# Refining a nanobody against a DUF5615 family PIN-like protein

The target is a bacterial DUF5615 family PIN-like protein: MVRLLTDEHIPPGLNQGIVARLPGLDIIRVHDVGLRTADDETILEWAGANGYVVVTYDRNTFPGFAYTRMAAGQAMPGLLVVDDHLPLGQAIDELAIVAYCTDEGELENRVVFLPLRPSG

The starting nanobody, numbered sequentially along its chain: EVQLVESGGGLVQAGGSLGLSCSASGLTVSIPVMGWYRQAPGKQREFVARILLVGITKYADTVKGRFTISRDNAKNTVYLQMNSLKPEDTAVYYCSSLLTISREYWGQGTLVTVSS

Predicted structure:
Amino acid sequence: MVRLLTDEHIPPGLNQGIVARLPGLDIIRVHDVGLRTADDETILEWAGANGYVVVTYDRNTFPGFAYTRMAAGQAMPGLLVVDDHLPLGQAIDELAIVAYCTDEGELENRVVFLPLRPSG
Amino acid sequence: EVQLVESGGGLVQAGGSLGLSCSASGLTVSIPVMGWYRQAPGKQREFVARILLVGITKYADTVKGRFTISRDNAKNTVYLQMNSLKPEDTAVYYCSSLLTISREYWGQGTLVTVSS
Repeated sequence: MVRLLTDEHIPPGLNQGIVARLPGLDIIRVHDVGLRTADDETILEWAGANGYVVVTYDRNTFPGFAYTRMAAGQAMPGLLVVDDHLPLGQAIDELAIVAYCTDEGELENRVVFLPLRPSG
Repeated sequence: EVQLVESGGGLVQAGGSLGLSCSASGLTVSIPVMGWYRQAPGKQREFVARILLVGITKYADTVKGRFTISRDNAKNTVYLQMNSLKPEDTAVYYCSSLLTISREYWGQGTLVTVSS
């Protein structure tokens, strides 16, 4: 399973709900690793060094930093951008499916928006 | 009620090709995960391939490079193109659909026989 790092804006209830469905999932918060106030670039750098897929509500700026890392050949294990208008239960379901169905490294260099949409 | 219907099974000679399809009915929404499993006589069911709604694919090591999974999201249909078939690929192939991690649906299976 992929390993998840949630940013400061992801509510604790989302992490708790995912763990309830996937008890073996490695999911941590930026708070748990001393990154509560870190900027997006610092979070992505830490996630790259430690093999974590970042989970964020920030569709406006976070994807740009992820794309910049990929263009520079820097480690980017994945970015999951959750629509902050999703009901919490649906966000938990979407993230649980992604985590359950993907192995470590499978989201490398990918920015995935949730809810899941057809890839064309 | 969600129903999965597989088709395309049959007898084929080693080195040949066969295409499987599976259509899901009873849903008005796209299925997040669709996949294929297989069970040979006297063996446990094993993973073959799966595809996410966003197109990310995974294959068992034993089929990589020979099998291709694809899907038609508008029809809730998943396909498995099997090339370079071996006698070891002989099995009943089952379609699966995962709506949530607790809502998984299975087809009845379609038999694939690969003769040497």

Every structure and outcome here is a computed prediction, and none comes from a laboratory measurement.

## 1. T57I

Problem: Would T57I, in CDR2, help or hurt the interaction relative to the starting design, our reference?

Solution: Neither, by prediction. Threonine and isoleucine both only graze target Glu106, suggesting that this position contributes little. Binder Leu53 and Leu98 each lose a contact without evident cost, and the reference stays.

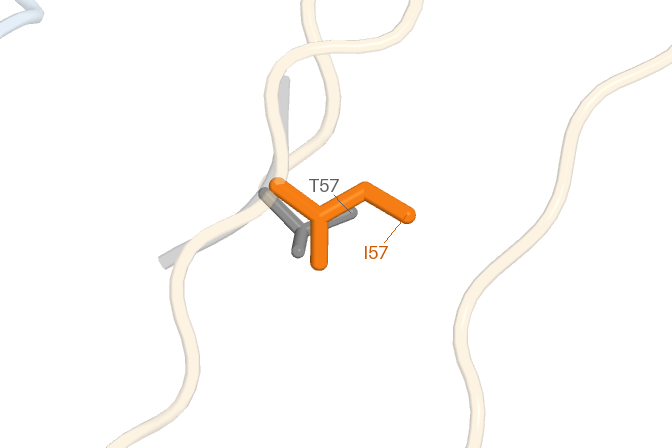
T57I, with the old side chain gray and the new one orange; target residues, blue in these close-ups, are too distant to appear. Throughout, dashed lines are the polar contacts of just the one model drawn; some don't hold up in repeat predictions, and the text doesn't count them.

## 2. L98M

Problem: Does L98M, in CDR3, give the target a stronger partner than the reference?

Solution: No, the predicted partner is equivalent. Leucine rests against Ile97 and Tyr100 on a target helix. Methionine, also nonpolar but more flexible, keeps only Tyr100. The change is not kept.

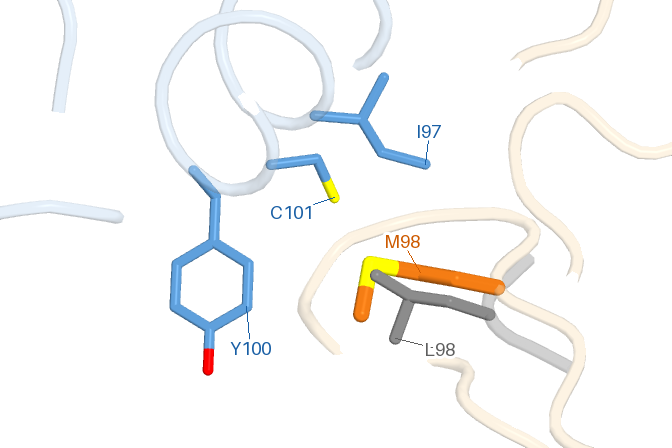
L98M beside target Ile97, Tyr100 and Cys101.

## 3. R50G

Problem: Is complex formation favored or disfavored by R50G in CDR2?

Solution: Disfavored, in the prediction. Arginine hydrogen-bonds to the backbone of target Cys101 and forms a salt bridge with target Glu106. Glycine has no side chain to do either, which probably explains the decline. Binder Ile56 also slips off Glu106.

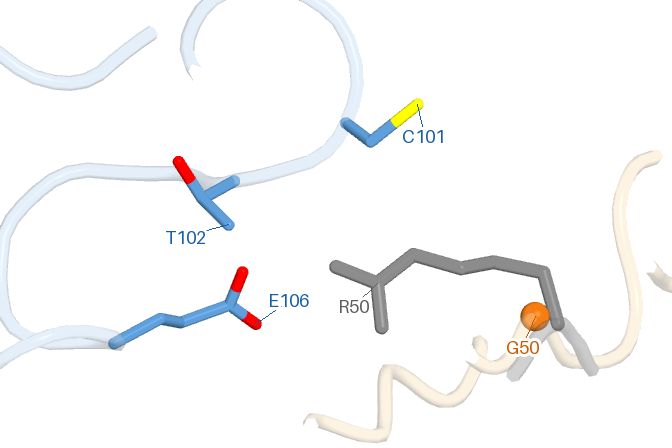
R50G beside target Cys101, Thr102 and Glu106.

## 4. L98I

Problem: Does L98I compromise recognition of the target?

Solution: No, predicted recognition is essentially unaffected. Isoleucine branches closer to the backbone and touches target Cys101 in place of Ile97 and Tyr100. One nonpolar contact seems able to substitute for others here. Leucine stays.

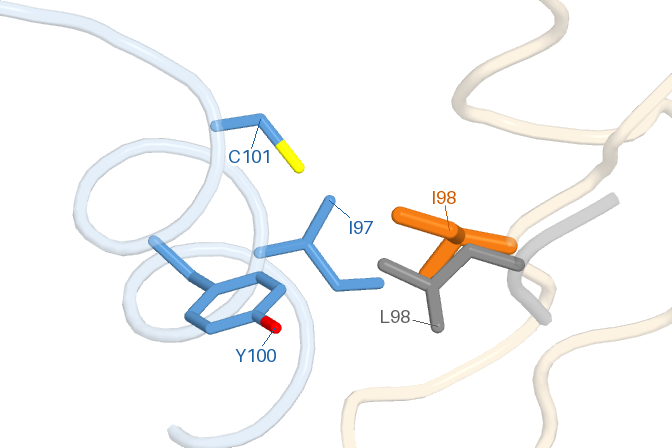
L98I beside target Ile97, Tyr100 and Cys101.

## 5. I101V

Problem: With I101V in CDR3, would you expect a stronger or weaker binder?

Solution: Neither; predicted binding is comparable. Binder Ile101 nestles among target Leu22, Ala96, Ile97 and Tyr100. The smaller valine trades Leu22 for Arg21 but holds the other three, apparently enough to cover this hydrophobic patch. The reference stands.

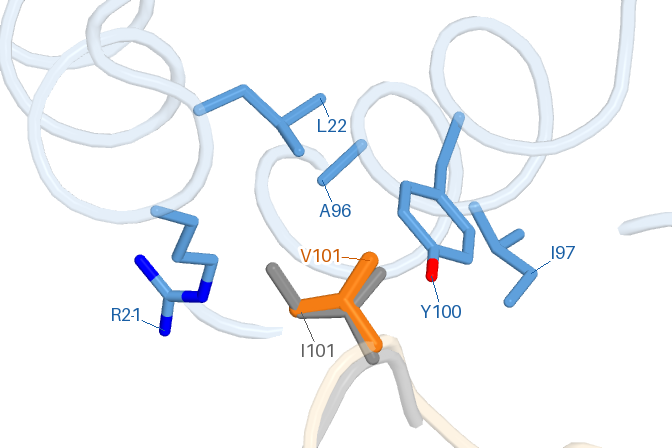
I101V among target Arg21, Leu22, Ala96, Ile97 and Tyr100.

## 6. L98Y

Problem: Is L98Y a favorable change for binding?

Solution: No, it is predicted to be unfavorable. Tyrosine keeps leucine's contacts with target Ile97 and Tyr100, while binder Arg50 and Thr100 gain contacts with target Cys101 and Asp93, respectively. The contacts do not explain the decline; perhaps a bulky ring fits less comfortably than an aliphatic chain.

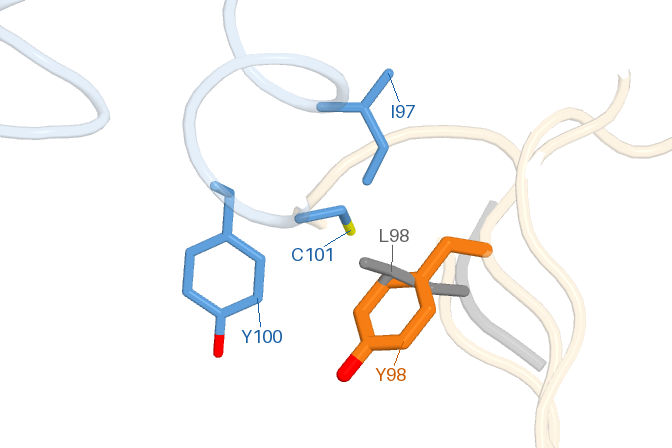
L98Y beside target Ile97, Tyr100 and Cys101.

## 7. V54S

Problem: Would V54S, in CDR2, help or hurt the interaction?

Solution: Neither, really, as modeled. Valine leans on target Leu116, whereas the small, polar serine makes a backbone hydrogen bond to target Ser119. The new bond may offset the lost packing. Valine remains.

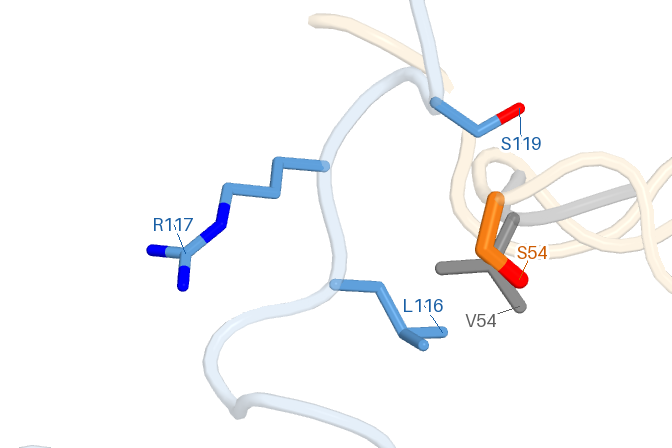
V54S beside target Leu116, Arg117 and Ser119.

## 8. L53V

Problem: Does L53V, in CDR2, offer the target a stronger partner?

Solution: No, an equivalent one is predicted. Leucine lies along the target loop formed by Leu116, Arg117 and Pro118. The shorter valine gives up Arg117 but retains the two nonpolar neighbors, which may matter more. The reference is unchanged.

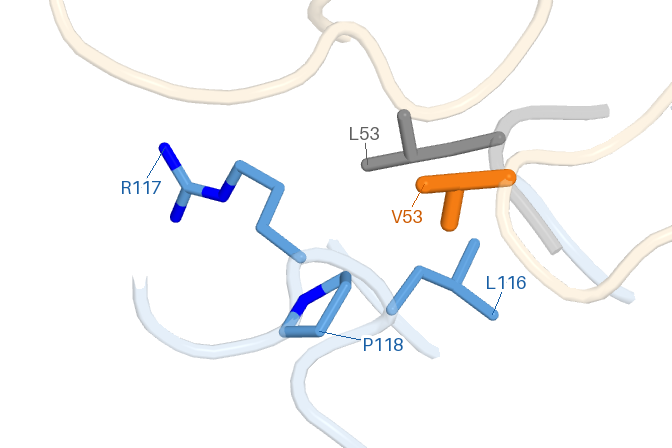
L53V beside target Leu116, Arg117 and Pro118.

## 9. I101N

Problem: Does I101N favor or disfavor complex formation?

Solution: It is predicted to disfavor it. Isoleucine covers target Leu22, Ala96, Ile97 and Tyr100; with asparagine, no reliable binding arrangement emerges, so new contacts cannot be assigned. Since the smaller valine is tolerated, polarity is the likely trouble: an amide needs hydrogen-bond partners, which this patch probably lacks.

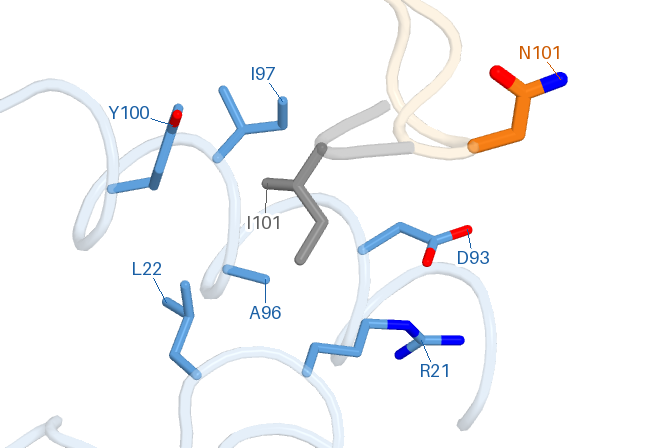
I101N, overlaid on the reference pose, among target Leu22, Ala96, Ile97 and Tyr100.

## 10. I101L

Problem: Is recognition compromised by I101L?

Solution: No, it is predicted to hold steady. Leucine touches the same target residues as isoleucine, although binder Leu98 loses target Tyr100. Hydrophobic character appears to count for more here than exact branching. Isoleucine stays.

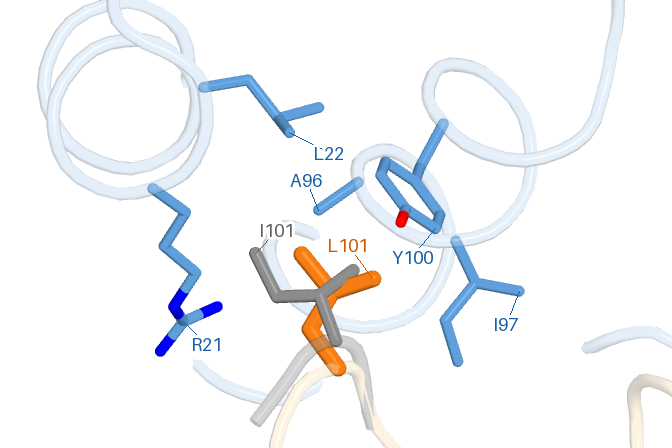
I101L among target Leu22, Ala96, Ile97 and Tyr100.

## 11. I56E

Problem: If I56E is made in CDR2, would you call the result a stronger or weaker binder?

Solution: Much weaker, by prediction. Isoleucine lies against target Glu106 and Arg110, and the glutamate variant finds no dependable pose. Pairing with Arg110 might seem attractive, but repulsion from Glu106 and the cost of burying a charge plausibly outweigh it.

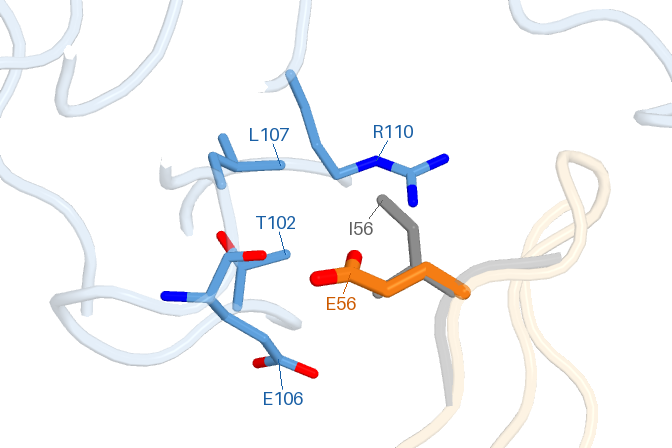
I56E, overlaid on the reference pose, near target Glu106, Leu107 and Arg110.

## 12. K58S

Problem: Could you say whether K58S, in CDR2, is favorable for binding?

Solution: Yes, it is predicted to be favorable. Lysine's salt bridge with target Asp103 gives way to a serine hydrogen bond with target Glu106. Binder Arg50 loses its own salt bridge to Glu106 and packs against target Cys101, while binder Ile56 and Leu98 each shed a contact. A short polar side chain may let this region settle better. This variant becomes the reference.

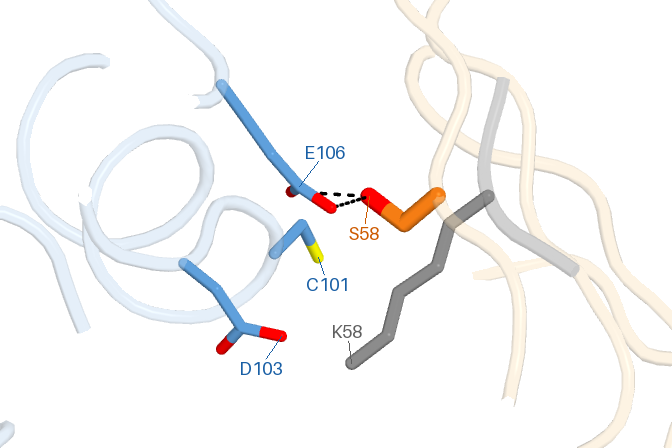
K58S beside target Cys101, Asp103 and Glu106.

## 13. S30D

Problem: Would S30D, in CDR1, help or hurt the K58S reference?

Solution: Hurt, the prediction says. Serine only brushes target Pro118; aspartate brushes both Pro118 and Arg117 without forming a salt bridge. Such faint contacts leave the decline unexplained, and serine stays.

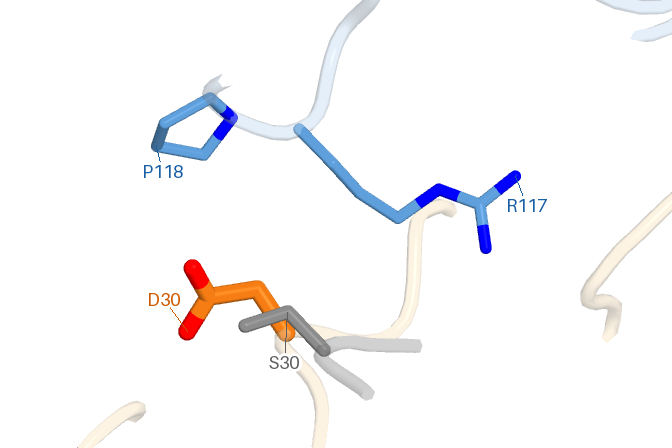
S30D near target Arg117 and Pro118.

## 14. L99R

Problem: Does L99R, in CDR3, give the target a stronger partner?

Solution: No, a far weaker one is predicted. Leucine scarcely reaches target Ile97, and arginine scarcely reaches target Cys101, but the nanobody now sits in a different pose. Leucine may support the shape of CDR3 in a way that a long, charged side chain cannot.

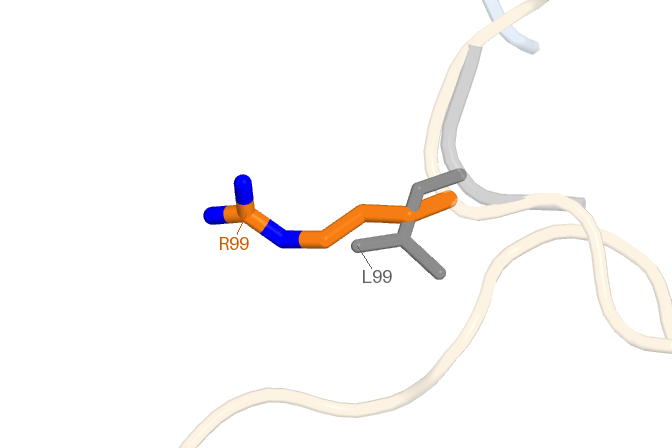
L99R, with the reference binder overlaid on the variant's pose and no target residue near enough to draw.

## 15. L98M

Problem: With Ser58 in the binder, is complex formation favored or disfavored by L98M?

Solution: Favored, as computed. In this reference, leucine touches only target Ile97. Methionine reaches target Tyr100 and Cys101 instead, and binder Ser58 gains a hydrogen bond to the Cys101 backbone. The same change was neutral alongside Lys58, so its value appears to depend on its surroundings. K58S/L98M becomes the reference.

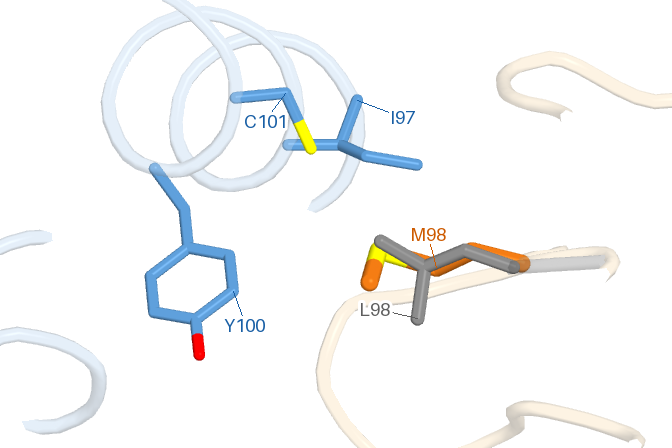
L98M beside target Ile97, Tyr100 and Cys101.

## 16. S30D

Problem: Does S30D compromise recognition in the K58S/L98M reference?

Solution: Yes, predicted recognition suffers. A faint contact with target Pro118 becomes a faint one with Arg117. Binder Leu53 loses a backbone hydrogen bond with target Ser119, and binder Val54 and Asn73 lose target Val112 and Pro118, respectively. Aspartate may unsettle this edge of the interface, so serine stays.

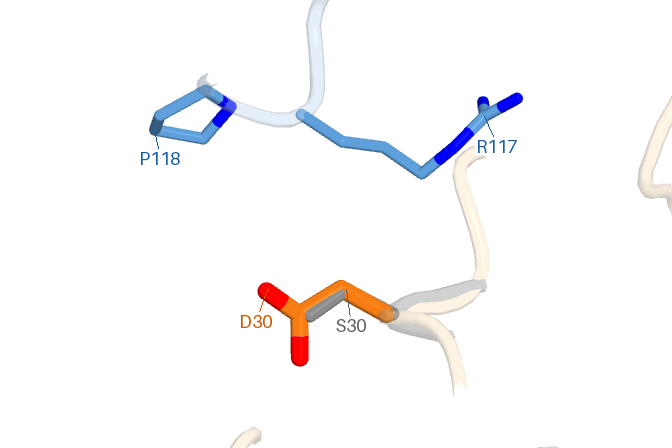
S30D near target Arg117 and Pro118.

## 17. L53I

Problem: Would you expect L53I to make a stronger or weaker binder?

Solution: Stronger, according to the prediction. Isoleucine keeps the packing against target Leu116, Arg117 and Pro118, although the backbone hydrogen bond with Ser119 disappears and binder Val54 leaves target Val112. The contacts do not account for the gain; a subtly better fit is possible. L53I/K58S/L98M becomes the reference.

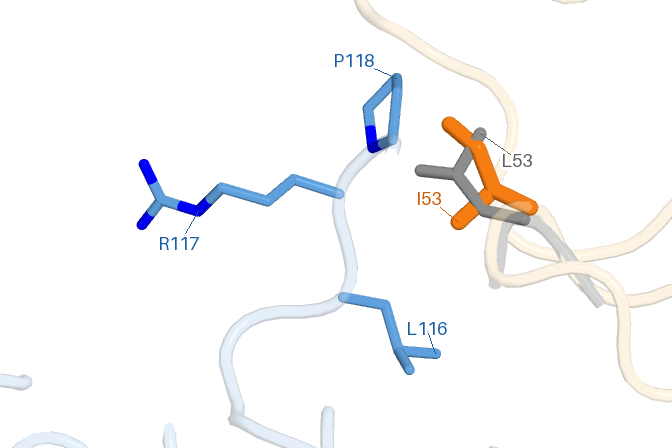
L53I beside target Leu116, Arg117 and Pro118.

## 18. T100F

Problem: Is T100F, in CDR3, a favorable change for binding?

Solution: No, the predicted effect is unfavorable. Threonine grazes target Ile97, and phenylalanine merely grazes Asp93, Ile97 and Arg117. Binder Pro32 and Ile56 gain contacts, but binder Ile53 loses target Arg117 and Pro118, and binder Ile101 loses target Arg21. The ring seems to displace useful packing without making firm contacts itself.

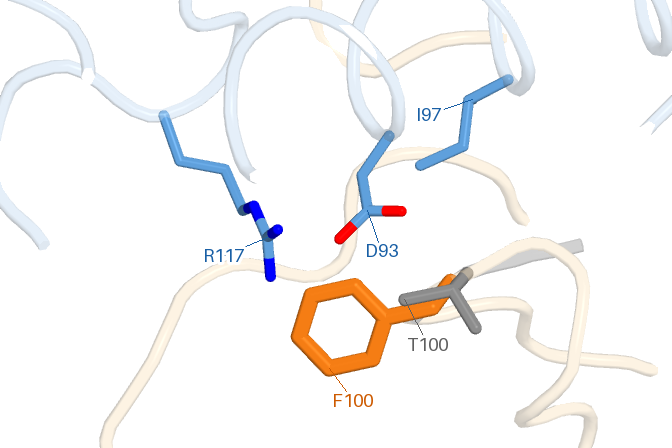
T100F near target Asp93, Ile97 and Arg117.

## What the predictions favor

The best design carries L53I/K58S/L98M and is predicted to bind far better than the start, with a confidently modeled interface.

Its sequence is: EVQLVESGGGLVQAGGSLGLSCSASGLTVSIPVMGWYRQAPGKQREFVARILIVGITSYADTVKGRFTISRDNAKNTVYLQMNSLKPEDTAVYYCSSMLTISREYWGQGTLVTVSS

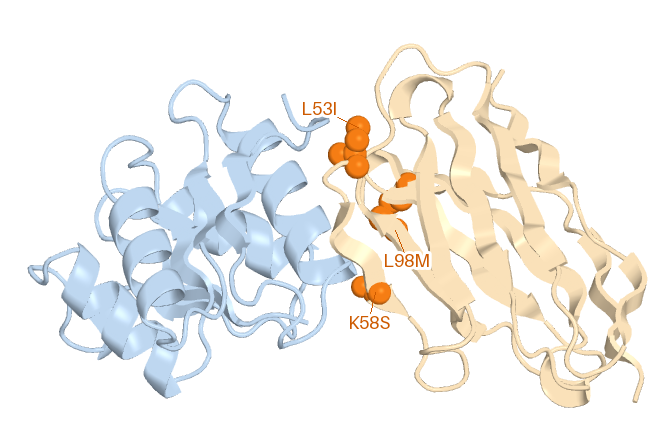
The whole final complex, with the target pale blue, the binder pale orange and the side chains that differ from the start as orange spheres.

The predictions favor nonpolar cover for the target helix bearing Ala96, Ile97, Tyr100 and Cys101. Binder position 101 wants an aliphatic side chain, with isoleucine, leucine and valine comparable. Methionine suits position 98 once Ser58 is present, and binder Pro32 and Val33 complete the patch.

Around target Cys101 and Glu106, they favor hydrogen bonds: binder Arg50 to the Cys101 backbone and a short serine at 58 to Glu106. Binder Ile56 supplies uncharged packing against target Arg110. Along the target loop from Leu116 to Pro118, isoleucine does best among the residues tried at binder position 53, helped by Val54 and framework Asn73. Position 54 also tolerates serine.

On the binder, the changes to avoid are acidic residues at 30 and 56, arginine at 99, asparagine at 101, glycine at 50, and the aromatic rings tried at 98 and 100. Modest changes that preserve the nonpolar packing and adjust the nearby hydrogen bonds are what the predictions favor most.